Engineer: The binder covers a hydrophobic patch with charged edges, formed by a helix and the following loop of a bacterial DUF1858 domain-containing protein.

The target is: MITKDTPVEEILQKYDVLIYFLENGVSPFSCAGAFPQSLGKLLEIKKVKDPDAFIDGLNKLIEESTR

The starting 94-residue minibinder is: SMREAIAALHAAALRLPEDSRLRRILLTLLDDVEAAPRMTPAVVRQFFDYLREIGRKNARNPEWREIAREIRKMRGRLDDPEDREIFDEFIANN

Here is the predicted structure of the unmutated complex.
Amino acid sequence: MITKDTPVEEILQKYDVLIYFLENGVSPFSCAGAFPQSLGKLLEIKKVKDPDAFIDGLNKLIEESTR
Amino acid sequence: SMREAIAALHAAALRLPEDSRLRRILLTLLDDVEAAPRMTPAVVRQFFDYLREIGRKNARNPEWREIAREIRKMRGRLDDPEDREIFDEFIANN
Repeated sequence: MITKDTPVEEILQKYDVLIYFLENGVSPFSCAGAFPQSLGKLLEIKKVKDPDAFIDGLNKLIEESTR
Repeated sequence: SMREAIAALHAAALRLPEDSRLRRILLTLLDDVEAAPRMTPAVVRQFFDYLREIGRKNARNPEWREIAREIRKMRGRLDDPEDREIFDEFIANN
């Protein structure tokens, strides 16, 4: 289960969810390349209004794609 | 240059319809990559990795055909041999 503490690189390596990030306005790209920190930190930096909703939607997508 | 090539692709994305899902996806990525202070090989490779994933998900989307054409035009704008090599690897693996 993905949480705010899960590393962004781990999420993108394990799951086919890049489009979910991008369509919700959250690019996992950083000025050094791939974003090197936790999902919670990325959402904070990108000023996501409802980080819990983002995480819930992400977990639902992952649950559907792993069946 | 790589910056000029990315800017041209950004302009192509802006020509997509305002309500296009693909437009929103591309602009999210392109805004961040254009904000990078330096176009290092790591930044360039990561950009193309994400562009490849977008292309795979949109291969049958008619809007992607126009974007793919603009991507193929990028090579002519690249003056750095390393950027050309990264681009050619991207094309070969696409």

Analyst: All structures and outcomes here are computed, not measured. Binder helices 2 and 3 cover target L18, I19, L22 and F29, flanked by target D16, E23 and K46. Mutations are always in the binder, and their contact partners in the target.

Engineer: The first step is D to Q at position 32, V to W at 33 and I to L at 54. D32 bonds with S27 and K46, V33 touches F29, and I54 meets I19 and L22. Help, hindrance or neither?

Analyst: A large predicted hindrance, with no reliable binding arrangement. Lost polar bonds or crowding by tryptophan could be responsible.

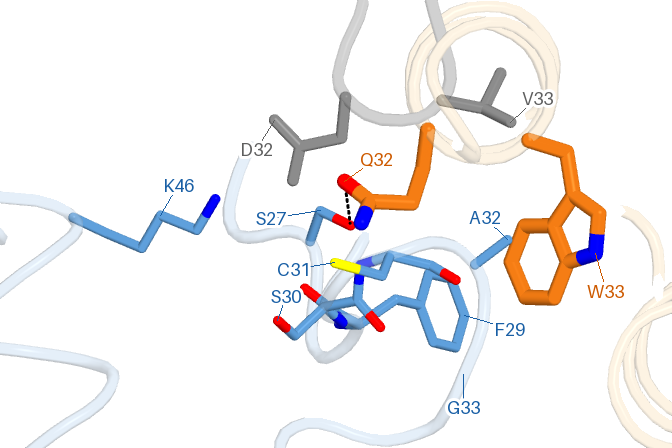
D to Q at 32 and V to W at 33 near target S27, F29 and K46, with old side chains gray, new ones orange and target residues blue. The close-ups each come from a single predicted structure, whose polar contacts are dashed; only those that persist from model to model count as bonds in the text.

Engineer: Take R to D at position 21, I to K at 25 and Y to E at 50. R21 pairs with E23, I25 touches I19, L22 and E23, and Y50 covers L18, P28 and F29. Is this a stronger binder?

Analyst: No, predicted to be far weaker, and its placement is uncertain. Charges probably suit the hydrophobic patch poorly, and aspartate may repel E23.

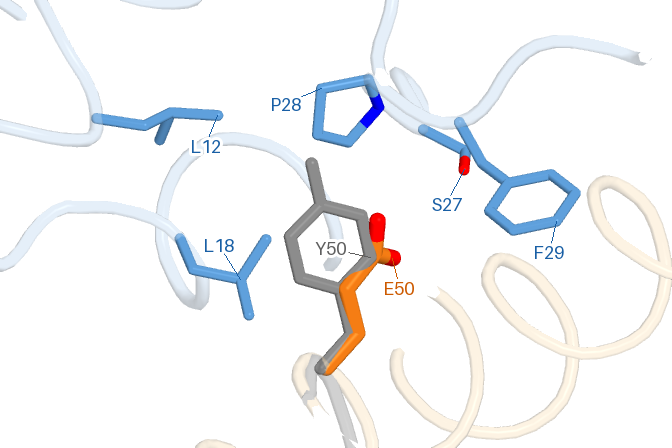
Y to E at 50, overlaid on the earlier pose, near target L18, P28 and F29.

Engineer: What is the net effect of R to Y at position 21 and P to A at 37? R21 has that salt bridge, and P37 touches C31.

Analyst: No net effect is predicted. Y21 hydrogen-bonds to E23, perhaps compensating for the bridge, while A37 loses C31.

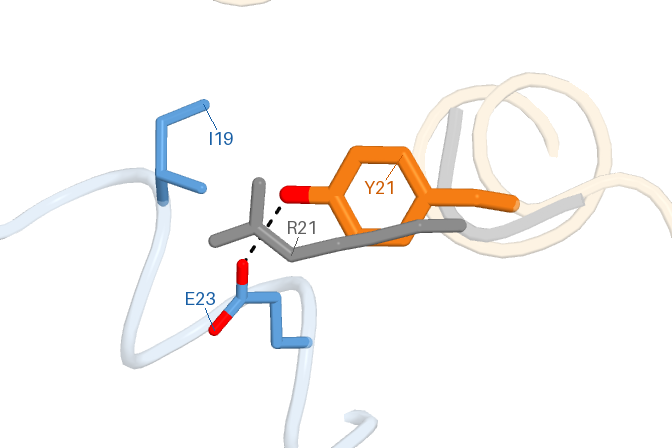
R to Y at 21 near target I19 and E23.

Engineer: I only have budget for improvements. Does D to Y at position 32 with K to F at 57 qualify? The originals form salt bridges with K46 and D16, respectively.

Analyst: It doesn't; predicted binding drops sharply, leaving no dependable pose. Both variants replacing D32 fare badly, suggesting its short acidic side chain matters, though neither isolates it.

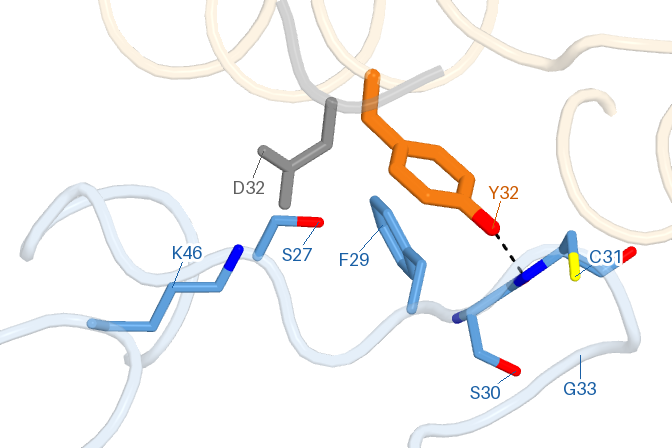
D to Y at 32 near target S27, F29 and K46.

Engineer: What is your verdict on T to M at position 28? T28 lies against L22, G25 and S27, hydrogen-bonding to the L22 backbone.

Analyst: A predicted hindrance. Methionine keeps those neighbours but has no hydroxyl, so the missing hydrogen bond is the likely cost.

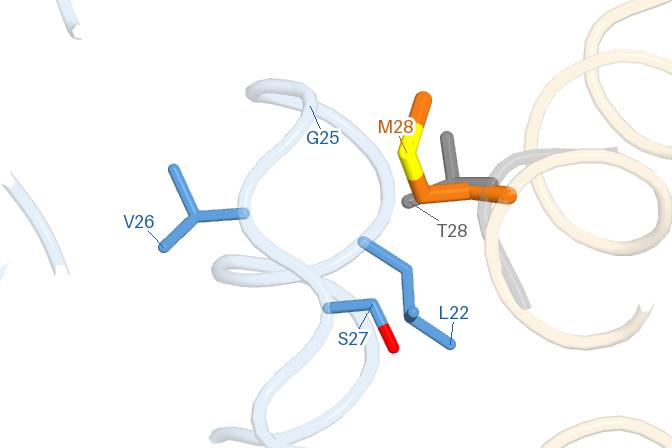
T to M at 28 near target L22, G25 and S27.

Engineer: Does V to A at position 33 with E to I at 53 beat the running best? V33 touches F29, and E53 rests on L18 near D16.

Analyst: Yes, it is modelled as stronger and becomes the running best. A33 still touches F29, and I53 touches L18. Removing repulsion from D16 plausibly helps, though either mutation could contribute.

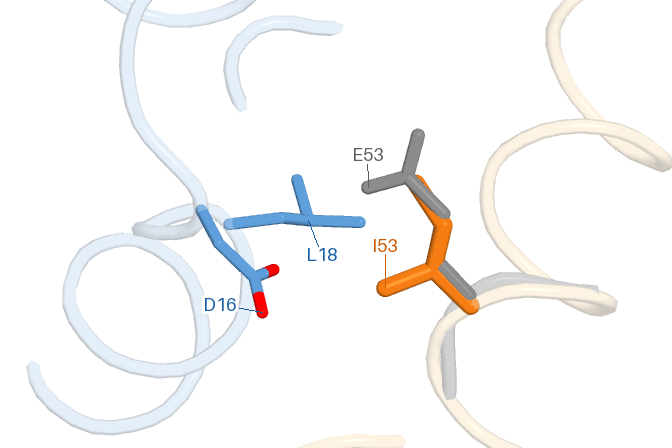
E to I at 53 near target D16 and L18.

Engineer: What is the net effect of R to T at position 21, Q to A at 46 and Y to M at 50? R21 pairs with E23, Q46 touches F29, G33 and A34, and Y50 covers the hydrophobic patch.

Analyst: A net loss in predicted binding. M50 keeps tyrosine's partners, but the E23 salt bridge and A34 contact disappear. Those losses, or the missing ring, may explain it.

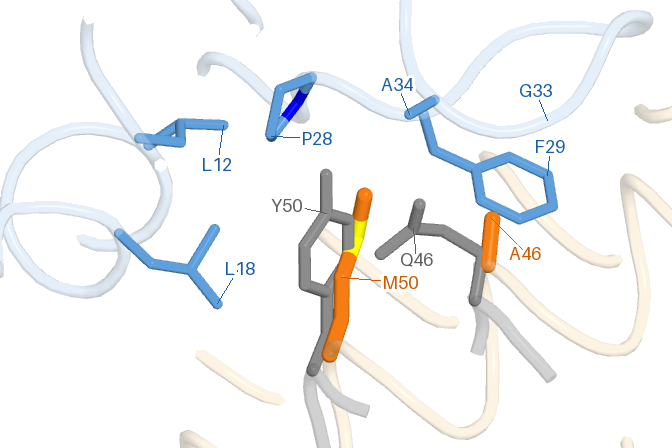
Y to M at 50 and Q to A at 46 near target L18, F29 and A34.

Engineer: Does L to Q at position 29, A to L at 42 and I to W at 53 earn my budget? L29 grazes L22 and S27, A42 grazes A32 and G33, and I53 touches L18.

Analyst: It doesn't; computed binding falls. W53 adds contact with L12 and a hydrogen bond to D16, but binder Q46 loses G33 and A34. Loosening the hold on the loop may outweigh the additions.

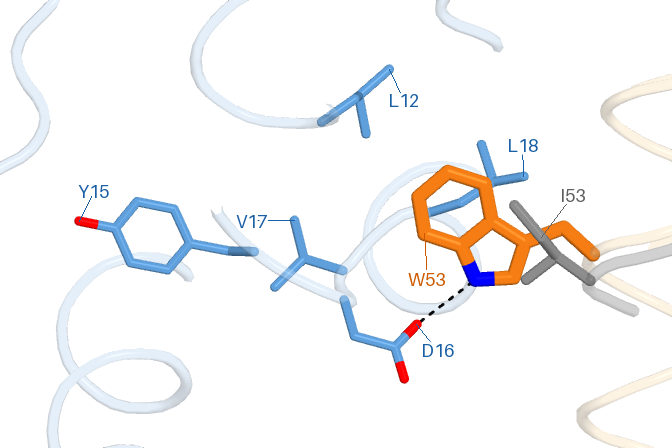
I to W at 53 near target L12, D16 and L18.

Engineer: Next is V to G at position 43, where valine rests against F29 and C31. Help, hindrance or neither?

Analyst: A large help in the prediction, and the new running best. Glycine itself only skims the target loop, but binder L29 now reaches L22, and binder M39 reaches F29 and C31. Although glycine usually destabilizes helices, removing the side chain probably lets the surfaces settle closer.

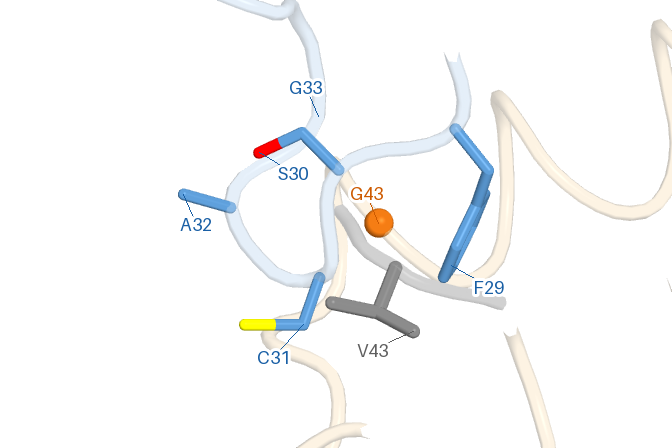
V to G at 43 beside target F29 through G33.

Engineer: Is binding stronger with R to V at position 24, F to Y at 47 and Y to T at 50? R24 bonds to the E23 backbone, and both rings touch F29.

Analyst: No, it is predicted to be much weaker. V24 loses the bond, Y47 has no lasting contact, and T50 keeps only L18. Uncovering F29 is a likely contributor.

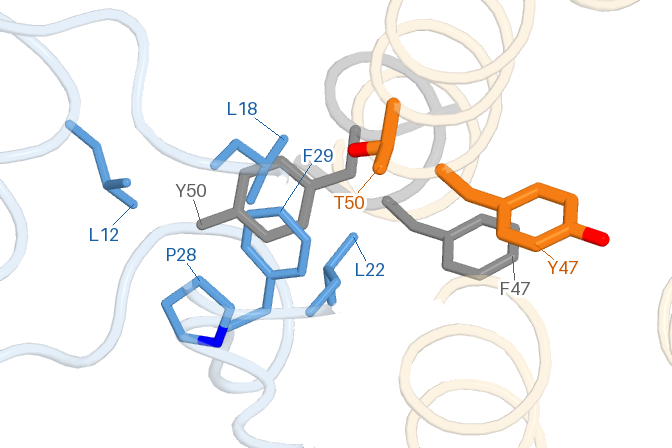
Y to T at 50 and F to Y at 47 near target L18, P28 and F29.

Engineer: What is the net result of M to Y at position 39, Q to N at 46 and K to A at 57? M39 touches F29 and C31, Q46 bonds to the S30 and G33 backbone, and K57 pairs with D16.

Analyst: A predicted loss. Y39 only brushes C31, N46 loses the G33 bond, and A57 loses the salt bridge. Flexible methionine and longer glutamine may fit the loop better.

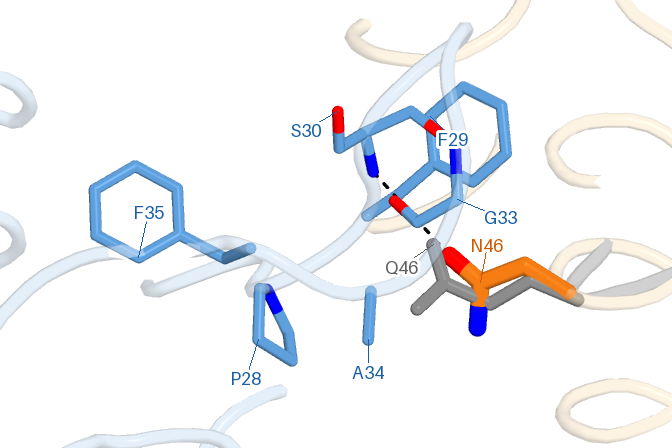
Q to N at 46 near target F29, S30 and G33.

Engineer: Does M to L at position 39 with Y to S at 50 qualify for funding? Both originals help surround F29.

Analyst: It doesn't; expected binding goes down. L39 keeps only C31, S50 keeps only F29, and binder Q46 loses its backbone bonds. The shorter side chains probably cover the patch less well.

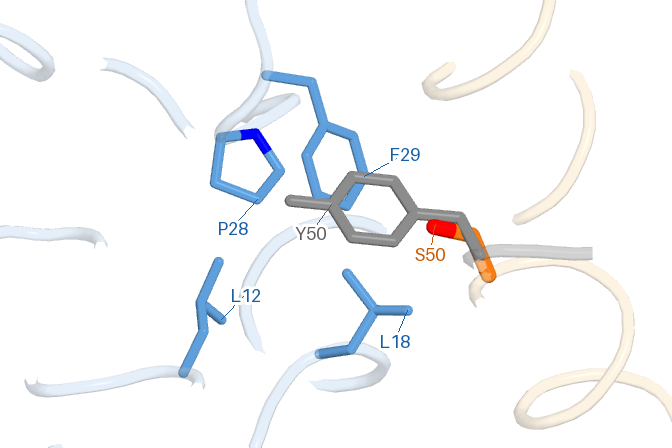
Y to S at 50 near target L18, P28 and F29.

Engineer: Your verdict on T to L at position 40 and A to H at 42? T40 touches A32 and bonds to the C31 backbone through both backbone and side chain; A42 skims A32 and G33.

Analyst: A hindrance, as modelled. L40 retains only the bond between backbones, and H42 stays marginal. Threonine's hydroxyl may help anchor the loop.

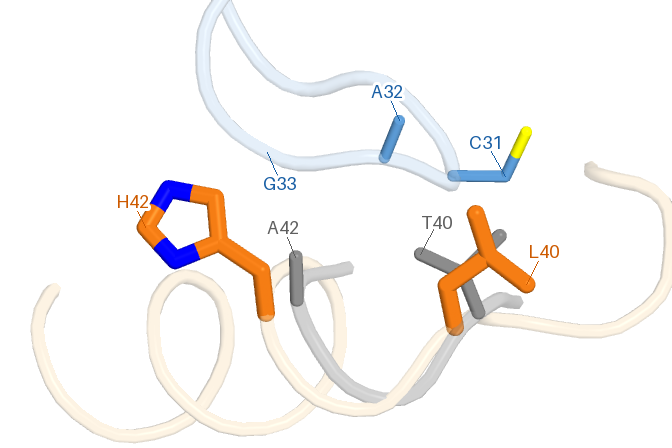
T to L at 40 and A to H at 42 near target C31, A32 and G33.

Engineer: Does P to M at position 37 with F to L at 47 strengthen binding? P37 contacts C31, and F47 contacts F29.

Analyst: No, the prediction is weaker. M37 has no persistent contact and L47 hardly reaches F29, suggesting that the proline, the aromatic ring or both support the fit.

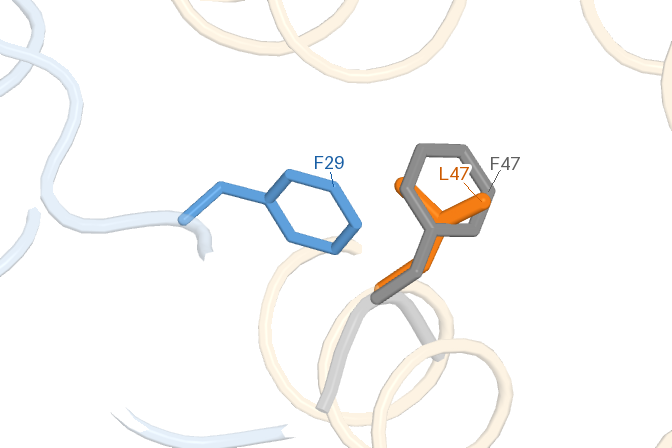
F to L at 47 near target F29.

Engineer: What is the net effect of R to E at position 21, L to Y at 29 and I to V at 54? R21 pairs with E23, L29 touches L22 and F29, and I54 touches L22.

Analyst: A large predicted loss. Y29 keeps its partners, but E21 faces the like-charged E23, V54 scarcely reaches the target, and binder T28 and Q46 lose hydrogen bonding. Repulsion and disturbed packing may combine.

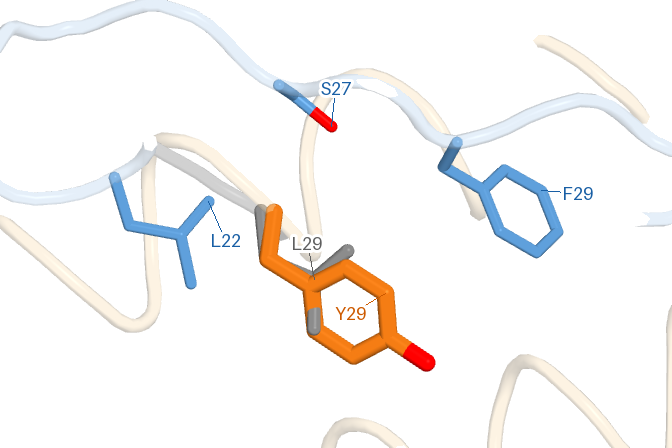
L to Y at 29 near target L22, S27 and F29.

Engineer: Is I to V at position 6, K to A at 57 and R to Y at 77 worth my budget? Only K57 has stable target contacts, with D16 and I19.

Analyst: It is; predicted binding rises, making this the running best. A57 keeps I19 without the salt bridge, binder I54 gains I19, and V6 and Y77 stay off the interface. The contacts don't clearly explain the gain, and A57 also appears in an earlier losing variant.

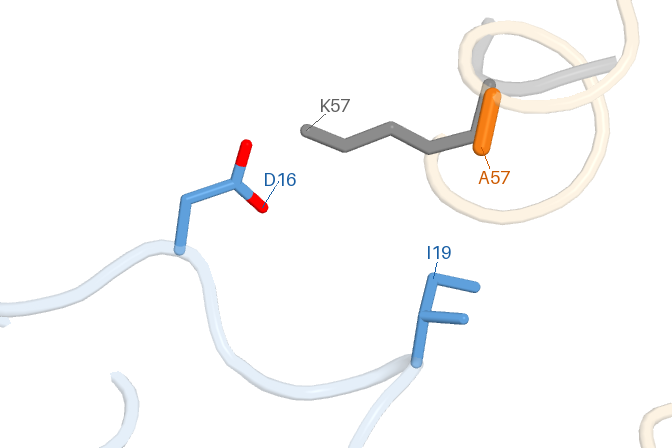
K to A at 57 near target D16 and I19.

Engineer: Consider P to W at position 37 and A to N at 42. P37 rests on C31, and A42 brushes A32 and G33. Help, hindrance or neither?

Analyst: A predicted hindrance. N42 bonds to the A32 backbone, but W37 and binder M39 lose C31, and binder Q46 loses F29 and its S30 bond. The new bond apparently cannot offset the poorer fit.

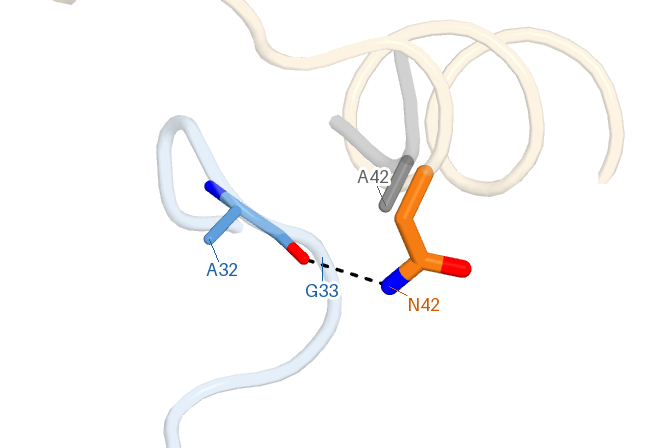
A to N at 42 near target A32 and G33.

Engineer: Which design is best overall?

Analyst: The one carrying V6, A33, G43, I53, A57 and Y77. It is predicted to bind far better than the start, with a confidently modelled interface.

Its sequence is: SMREAVAALHAAALRLPEDSRLRRILLTLLDDAEAAPRMTPAGVRQFFDYLRIIGRANARNPEWREIAREIRKMRGYLDDPEDREIFDEFIANN

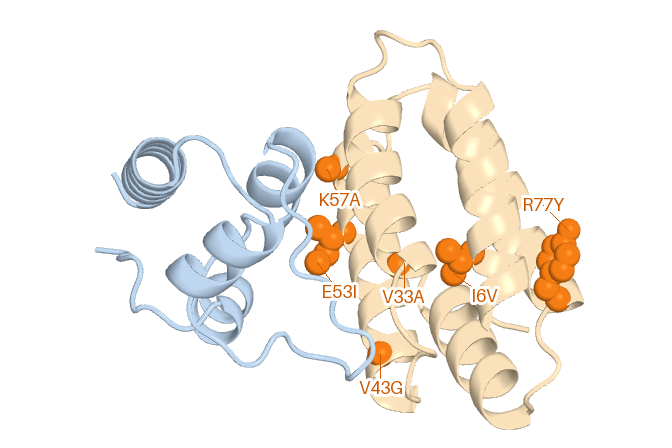
The final complex, with the target pale blue, the binder pale orange and side chains differing from the start as orange spheres.

Engineer: What does this target want from a binder?

Analyst: The predictions favor hydrophobic binder residues I25, L29, I53 and I54 over target L18, I19 and L22, with flexible M39 and aromatic F47 and Y50 around target F29. They favor glycine at binder position 43, the clearest single gain, apparently making room for the target loop, with binder P37 beside it.

They also favor polar anchors: binder T28, T40 and Q46 bonding to the target backbone, acidic D32 facing target S27 and K46, and R21 and R24 facing target E23. Of these, only T28 is tested alone. They disfavor acids beside target D16 or E23, charges on the hydrophobic patch, shrinking the aromatics, and added bulk against the loop.